# Design review of a minibinder against a Bathyarchaeota protein

The target is a pyridoxamine 5'-phosphate oxidase N-terminal domain-containing protein from unclassified Candidatus Bathyarchaeota.

Target sequence: MASRRGVESWFRPQQVVYLATAEGDQPRVRPVSLIRHGERFYVVTGARGGVNAGKLKQIRANPNVEYYLPLERDGSSGFIRAEGSAHVVDDQATRERLHGEVPWARDYFPSPDHTDYVLLEIVHVSYMFREPGTTEIVRVGA

Starting binder sequence: SLRERMEKRMEELLPEVEELLKEGKIKESVELMQENPFAGIPKDVKTVEEAREAMEDNIDDFIEN

Predicted complex (target, then binder):
């Protein structure tokens, strides 16, 4: 039986995931860079003026999100679908830390207080998980 | 602008992407782009032109969506 720790061992420090948000009743999806830092999960992203992107307008209106993370091992595939909530991180120390630890952030955002720099935290509620090489899908509490 | 900085990063990355593709290291080229963090790269990308197009599409998506 899969456990939270077992599922979370599949996360890498940085990977592309496909994040779903709600625009009213309309689901919207785009790729984002998911960053794992210890037991916490972030998205380092951008928006003109810090507010002018679909994902931000949508998350501010409805923080409920889900993302799809494809998994691969030895030619076999699986996935994590992570349900949770997303929040804009305003804490300056956290913003500085993530900006400094994500290698490409300096290229996109010259400083951690740049107006276009946006940091989100994803707080997981549950995972739907299929381990690569198996056929069953299990739900695991985060 | 954010777009200009992302485009500059793409241009800096393309020579290494091209070199990996010429060596047949397609998976490595995709991983390199995703680490910077261009998404939507075809897993079987074969040419630098395909890679550029995929990265340009990602820039548009990142900024607007």
């Amino acid at each position: 039986m899969a456990s939270r720790r077992g599922v979370e061992s599949w996360f890498r420090p940085q990977q592309v995931v496909y994040l779903a948000t709600a625009e009213g009743d309309q689901p919207r999806v785009r790729p984002v860079s998911l960053i794992r830092h210890g037991e916490r999960f972030y998205v380092v992203t951008g928006a003109r003026g810090g507010v002018n992107a679909g994902k931000l307008k949508q998350i501010r209106a409805n923080p409920n999100v889900e993302y799809y993370l494809p998994l691969e091992r030895d030619g076999s595939s699986g996935f994590i679908r992570a349900e949770g909530s997303a929040h804009v991180v305003d804490d300056q120390a956290t913003r500085e830390r993530l900006h400094g630890e994500v290698p490409w952030a300096r290229d996109y955002f010259p400083s951690p207080d740049h107006t276009d720099y946006v940091l989100l935290e994803i707080v997981h509620v549950s995972y739907m998980f299929r381990e690569p090489g198996t056929t069953e899908i299990v739900r695991v509490g985060a | 602008s954010l777009r200009e900085r992302m485009e500059k990063r793409m241009e800096e990355l393309l020579p290494e992407v091209e070199e990996l593709l010429k060596e047949g290291k397609i998976k490595e080229s995709v991983e390199l782009m995703q680490e910077n963090p261009f998404a939507g790269i075809p897993k079987d990308v074969k040419t630098v032109e395909e890679a550029r197009e995929a990265m340009e599409d990602n820039i548009d998506d990142f900024i607007e969506n």

All structures here, and the binding outcomes drawn from them, are computed rather than measured.

1. Grafting R5K onto the starting binder, the initial working design, leaves its predicted grip on the target unchanged. In helix 1, binder R5 lies against target Y108 and P110, hydrogen-bonds to the Y108 backbone and forms a salt bridge with target D116. Lysine keeps only the packing, and binder F62 loses contact with Y108, so those lost interactions seem dispensable. R5 stays.

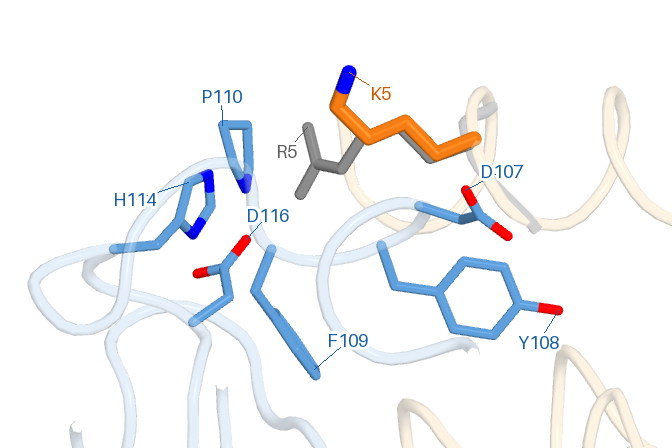
R5K, with the old side chain gray, the new one orange and target residues, including Y108, P110 and D116, blue. These views use one predicted model apiece and draw its polar contacts as dashes; a bond that most other predictions lack is treated as absent in the text.

2. The E35K variant is predicted to bind about as well as the working design. Binder E35, in helix 2, hydrogen-bonds through its backbone to target Q14, whereas lysine only grazes target Q14 and W104. That the charge can be reversed suggests it matters little here. The edit is not kept.

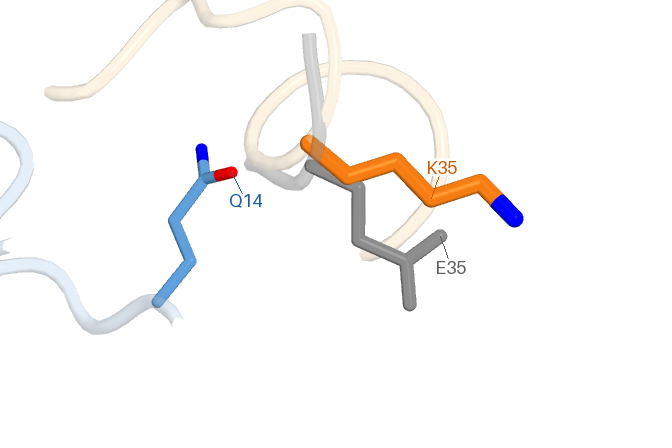
E35K beside target Q14.

3. According to the structural model, I63N decreases binding. Binder I63, in helix 3, lightly contacts target R48, N52 and A53, while asparagine brushes only A53. Its binder neighbors also change: F62 loses target Y108, and E64 loses its salt bridge to R48. Isoleucine may help position this end of the helix, and it stays.

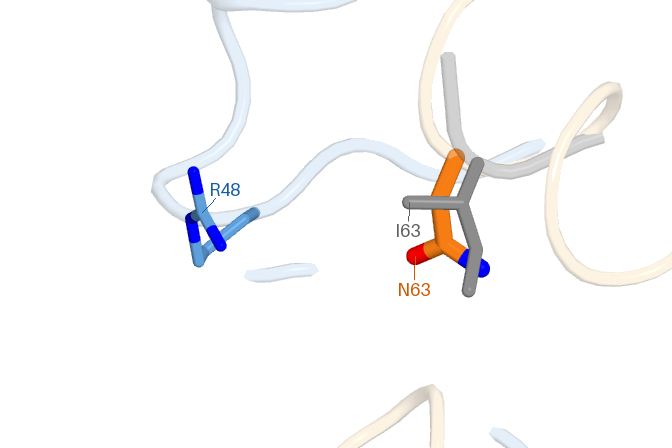
I63N beside target R48.

4. Consider F62Q. Relative to the working design, predicted affinity is sharply lowered. Binder F62, in helix 3, nestles against target T45, G46, Y108 and F109, and its backbone hydrogen-bonds to target K55. Glutamine retains only a faint contact with K55, and binder L2 loses Y108. A flexible polar amide probably cannot replace a broad hydrophobic ring in this partly aromatic site. F62 stays.

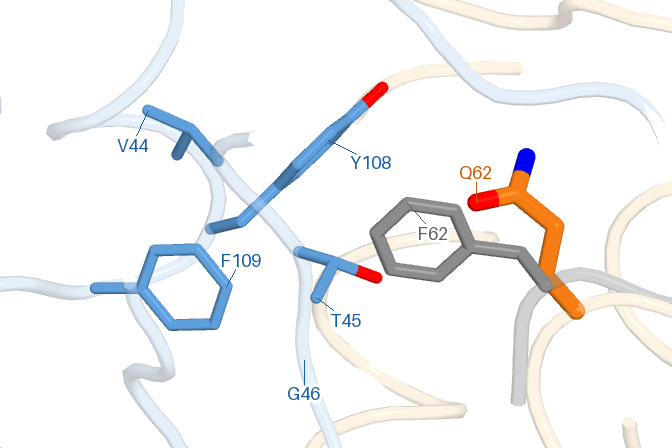
F62Q among target V44, T45, G46, Y108 and F109.

5. Grafting D61Q onto the working design loosens its predicted grip. Binder D61, in helix 3, skims target R30 and P31, and glutamine skims target R30 and K55. These light contacts explain little, but R30 and K55 are both positive, so removing a nearby negative charge plausibly costs electrostatic attraction. The edit is dropped.

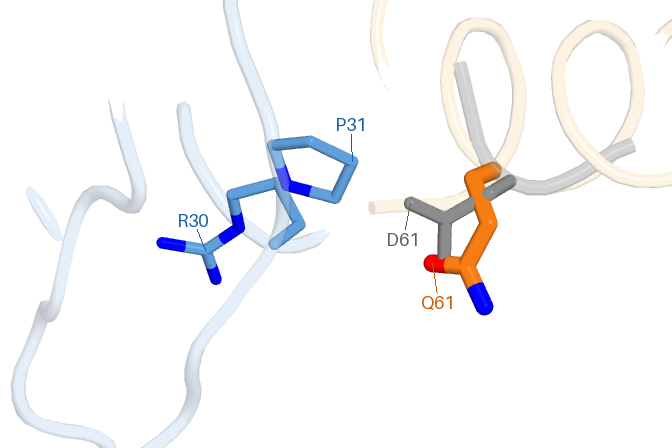
D61Q beside target R30 and P31.

6. The D61R variant is expected to bind the target far worse. The model cannot place it reliably, so there are no new contacts to interpret. The decline from negative aspartate through neutral glutamine to positive arginine fits a preference for an acid near target R30, though greater side-chain length could also contribute. Binder D61 stays.

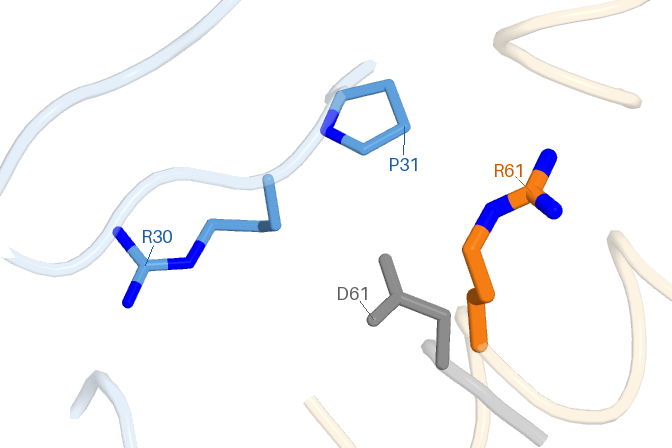
D61R with target R30 and P31.

7. In the structural model, I63M decreases binding. Methionine keeps light contact with target N52 and A53 but not R48. Binder F62 loses its hydrogen bond to target K55, binder L2 and F62 both lose target Y108, and binder E12 approaches the like-charged target D107. New contacts from binder L2 and N36, to target A47 and W104 respectively, apparently do not compensate. Since polar and hydrophobic replacements both fall short, isoleucine's branched shape may be what matters. I63 stays.

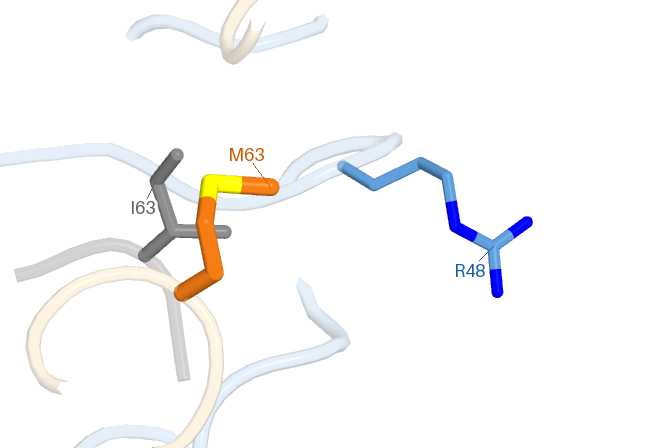
I63M beside target R48.

8. Consider A39V. Predicted affinity is neither raised nor lowered. Binder A39, in the loop after helix 2, rests on target V16 and P31, and valine extends that contact to target V32 and S33. There seems to be room for a larger hydrophobic group on these strands, but no clear reward for it. A39 stays.

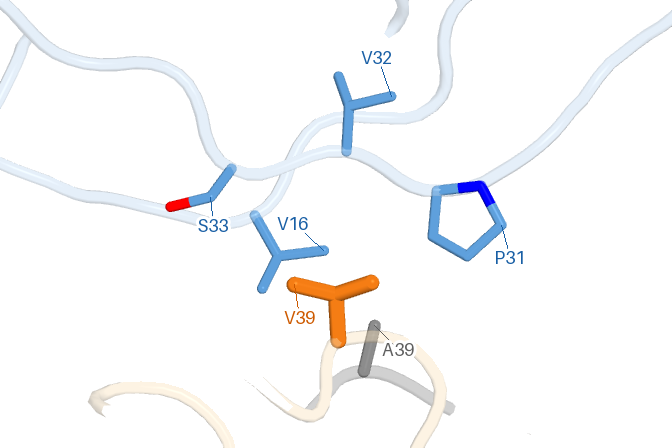
A39V against target V16, P31, V32 and S33.

9. Adding N36D to the working design loosens its modelled grip. Binder N36, at the end of helix 2, hydrogen-bonds through its backbone to target Y108, whereas aspartate leans on target W104. Binder P37 loses W104, binder L2 trades target G46 and Y108 for A47, and binder E12 nears target D107, another acid. A charge beside these aromatic residues may be shifting the whole binder. N36 stays.

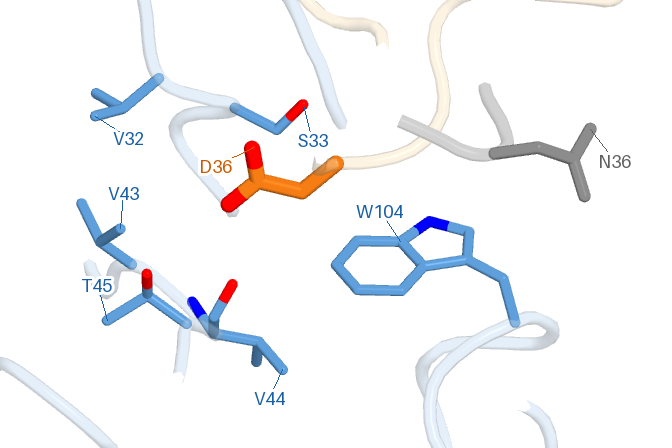
N36D, with the old binder laid onto the new pose, near target residues including S33, T45 and W104.

10. The Q34E variant is predicted to bind the target better. At this helix 2 position, glutamine and glutamate both lie against target V16, so the contacts do not explain the gain. The two side chains are similar in shape, which leaves longer-range electrostatics as one possibility. Q34E enters the working design.

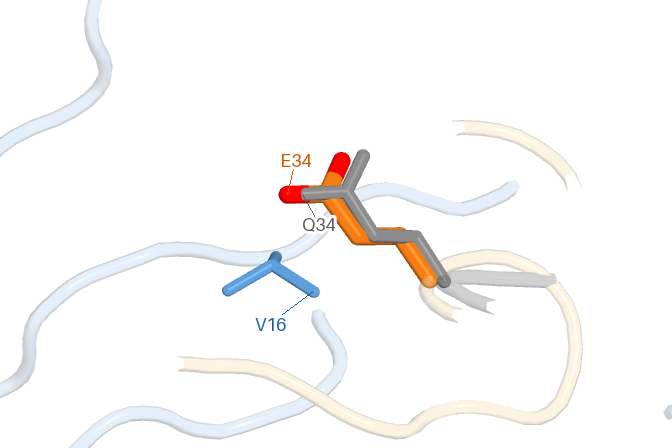
Q34E beside target V16.

11. According to the structural model, N58S increases binding. Binder N58, in helix 3, only brushes target P31, and serine makes no consistent target contact. The salt bridges from binder R5 and R9 to target D116 and D107, respectively, disappear, as does a contact between binder P37 and target S33. These losses do not account for an improvement, although a smaller side chain may ease the fit. N58S is carried forward with Q34E.

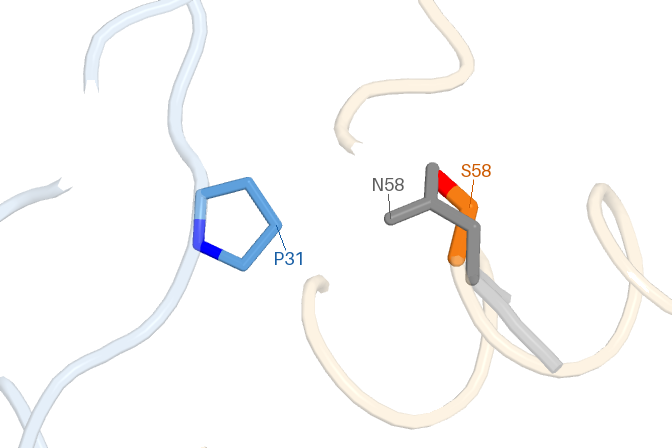
N58S beside target P31.

12. Consider E35Q. Relative to the working design, computed affinity is about the same. Glutamine preserves the hydrogen bond from the binder backbone to target Q14. Negative, positive and neutral side chains have now fared alike here, which again suggests little dependence on charge. Binder E35 stays.

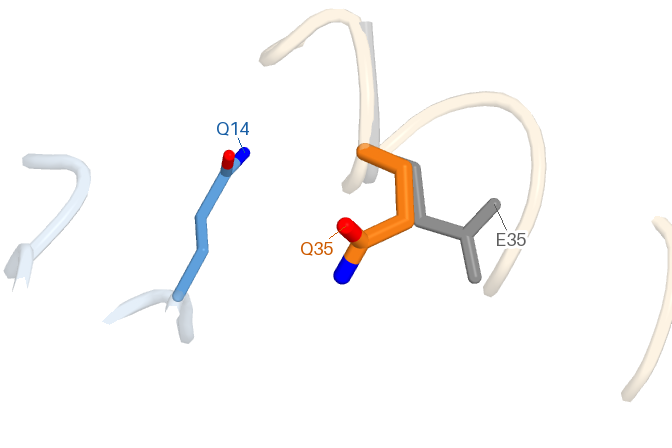
E35Q beside target Q14.

13. Grafting P37G onto the working design improves its predicted grip. Binder P37, in the loop just after helix 2, sits against target W104 and Y108, while glycine only grazes target Q14, S33 and W104. Binder R9 regains its salt bridge to target D107 and the binder F62 backbone gains a hydrogen bond to target T45, although binder E35 loses its bond to Q14. Removing the rigid proline ring may let the helices settle more favorably. P37G is kept.

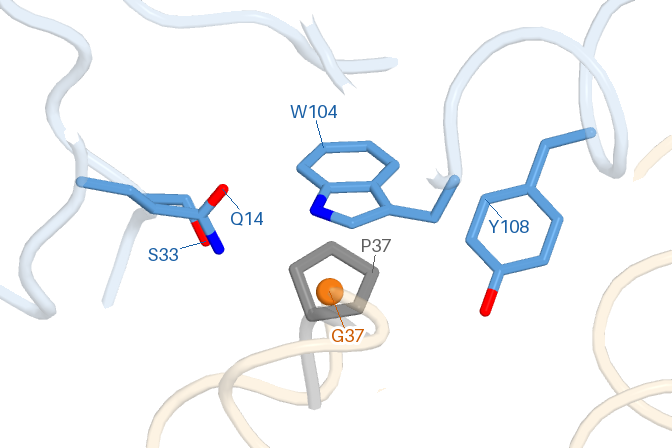
P37G among target Q14, S33, W104 and Y108.

14. The L2V variant is expected to bind about equally well. Binder L2, in helix 1, contacts target G46, Y108, F109 and D116, and the shorter valine reaches only the last two. Binder R5 moves its hydrogen bond from the backbone of target Y108 to that of D107, and binder F62 gains a backbone-to-backbone bond with G46. These adjustments may offset the lost packing. L2 stays.

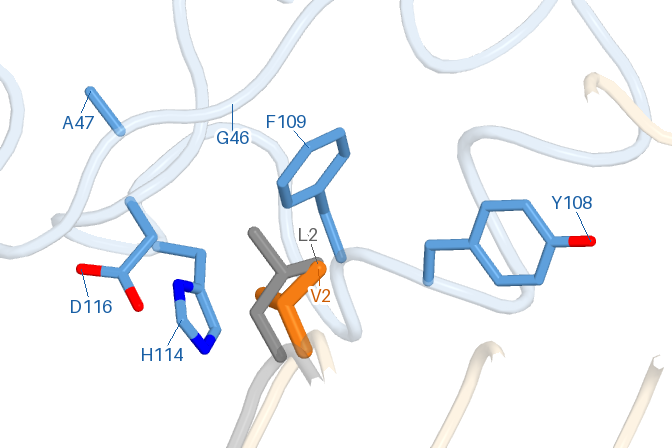
L2V near target residues including G46, Y108, F109 and D116.

15. In the structural model, R5K, now made on the Q34E/P37G/N58S working design, leaves binding unaffected. Lysine gives up arginine's hydrogen bonds to target H114 and the target Y108 backbone, but still lies along Y108 and P110. As before, a long, positive side chain appears sufficient. Binder R5 stays.

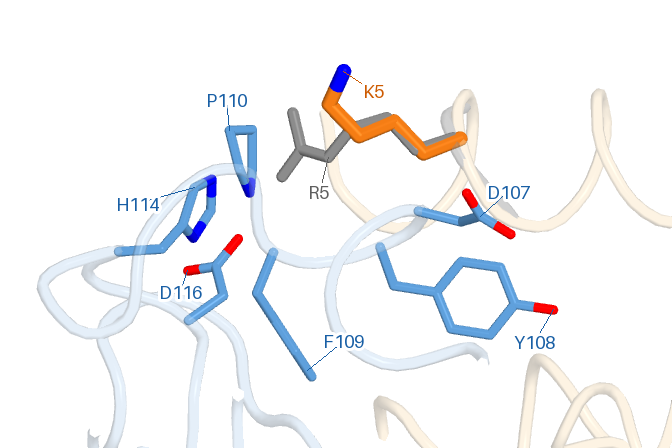
R5K near target residues including Y108, P110 and H114.

16. Consider N65Q. Predicted affinity neither rises nor falls. At the binder's C-terminus, both residues hydrogen-bond through their backbone to target R30 and K55, which probably explains why side-chain length matters little. Binder R5 regains its salt bridge to target D116 and binder F62 reaches target V44, without evident benefit. N65 stays.

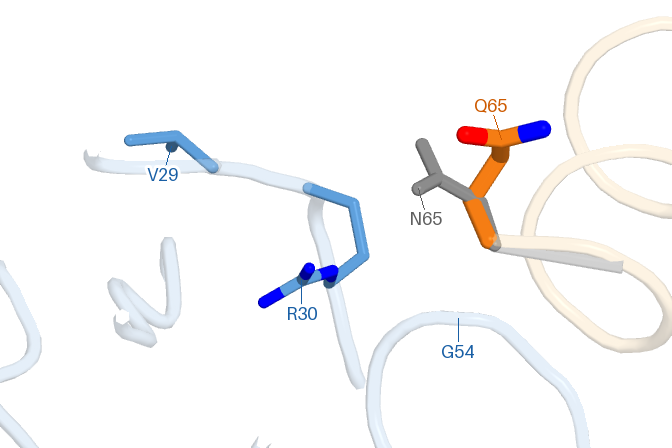
N65Q beside target V29, R30 and G54.

The best design overall is Q34E/P37G/N58S. It is predicted to bind far better than the starting binder, and its interface is modelled with confidence.

Final binder sequence: SLRERMEKRMEELLPEVEELLKEGKIKESVELMEENGFAGIPKDVKTVEEAREAMEDSIDDFIEN

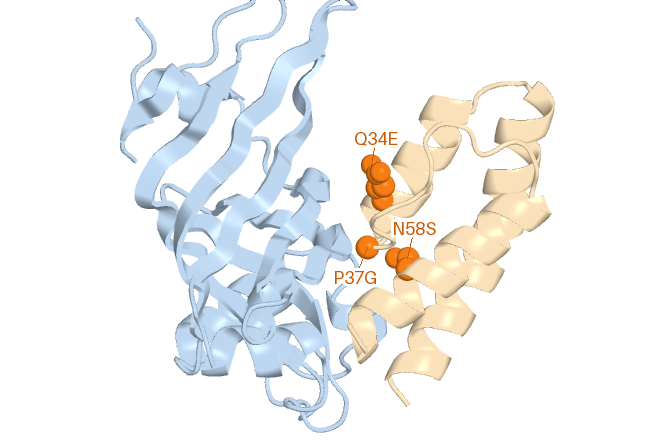
The final complex, with the target pale blue, the binder pale orange and the side chains changed by Q34E/P37G/N58S as orange spheres.

The predictions favor a binder anchored by the end of helix 3. They call for a large hydrophobic ring at binder position 62, where phenylalanine ends up against target T45, G46, W104 and F109, flanked by aspartate at 61 near target R30 and isoleucine at 63. Binder E64, never varied, adds a salt bridge to target R48, and the backbone of binder residues 64 and 65 bonds to target R30, G54 and K55.

Elsewhere on the binder, the predictions favor glutamate at 34 beside target V16, neutral asparagine at 36, glycine at 37 and a small serine at 58. Binder L2, R5, M6, R9 and F38 gather around target Y108, with R9 also pairing with target D107. The binder tolerates valine at 2 or 39, lysine at 5, lysine or glutamine at 35, and glutamine at 65. The predictions argue against glutamine in place of the ring at 62, a neutral or especially a positive replacement at 61, asparagine or methionine at 63, and aspartate at 36.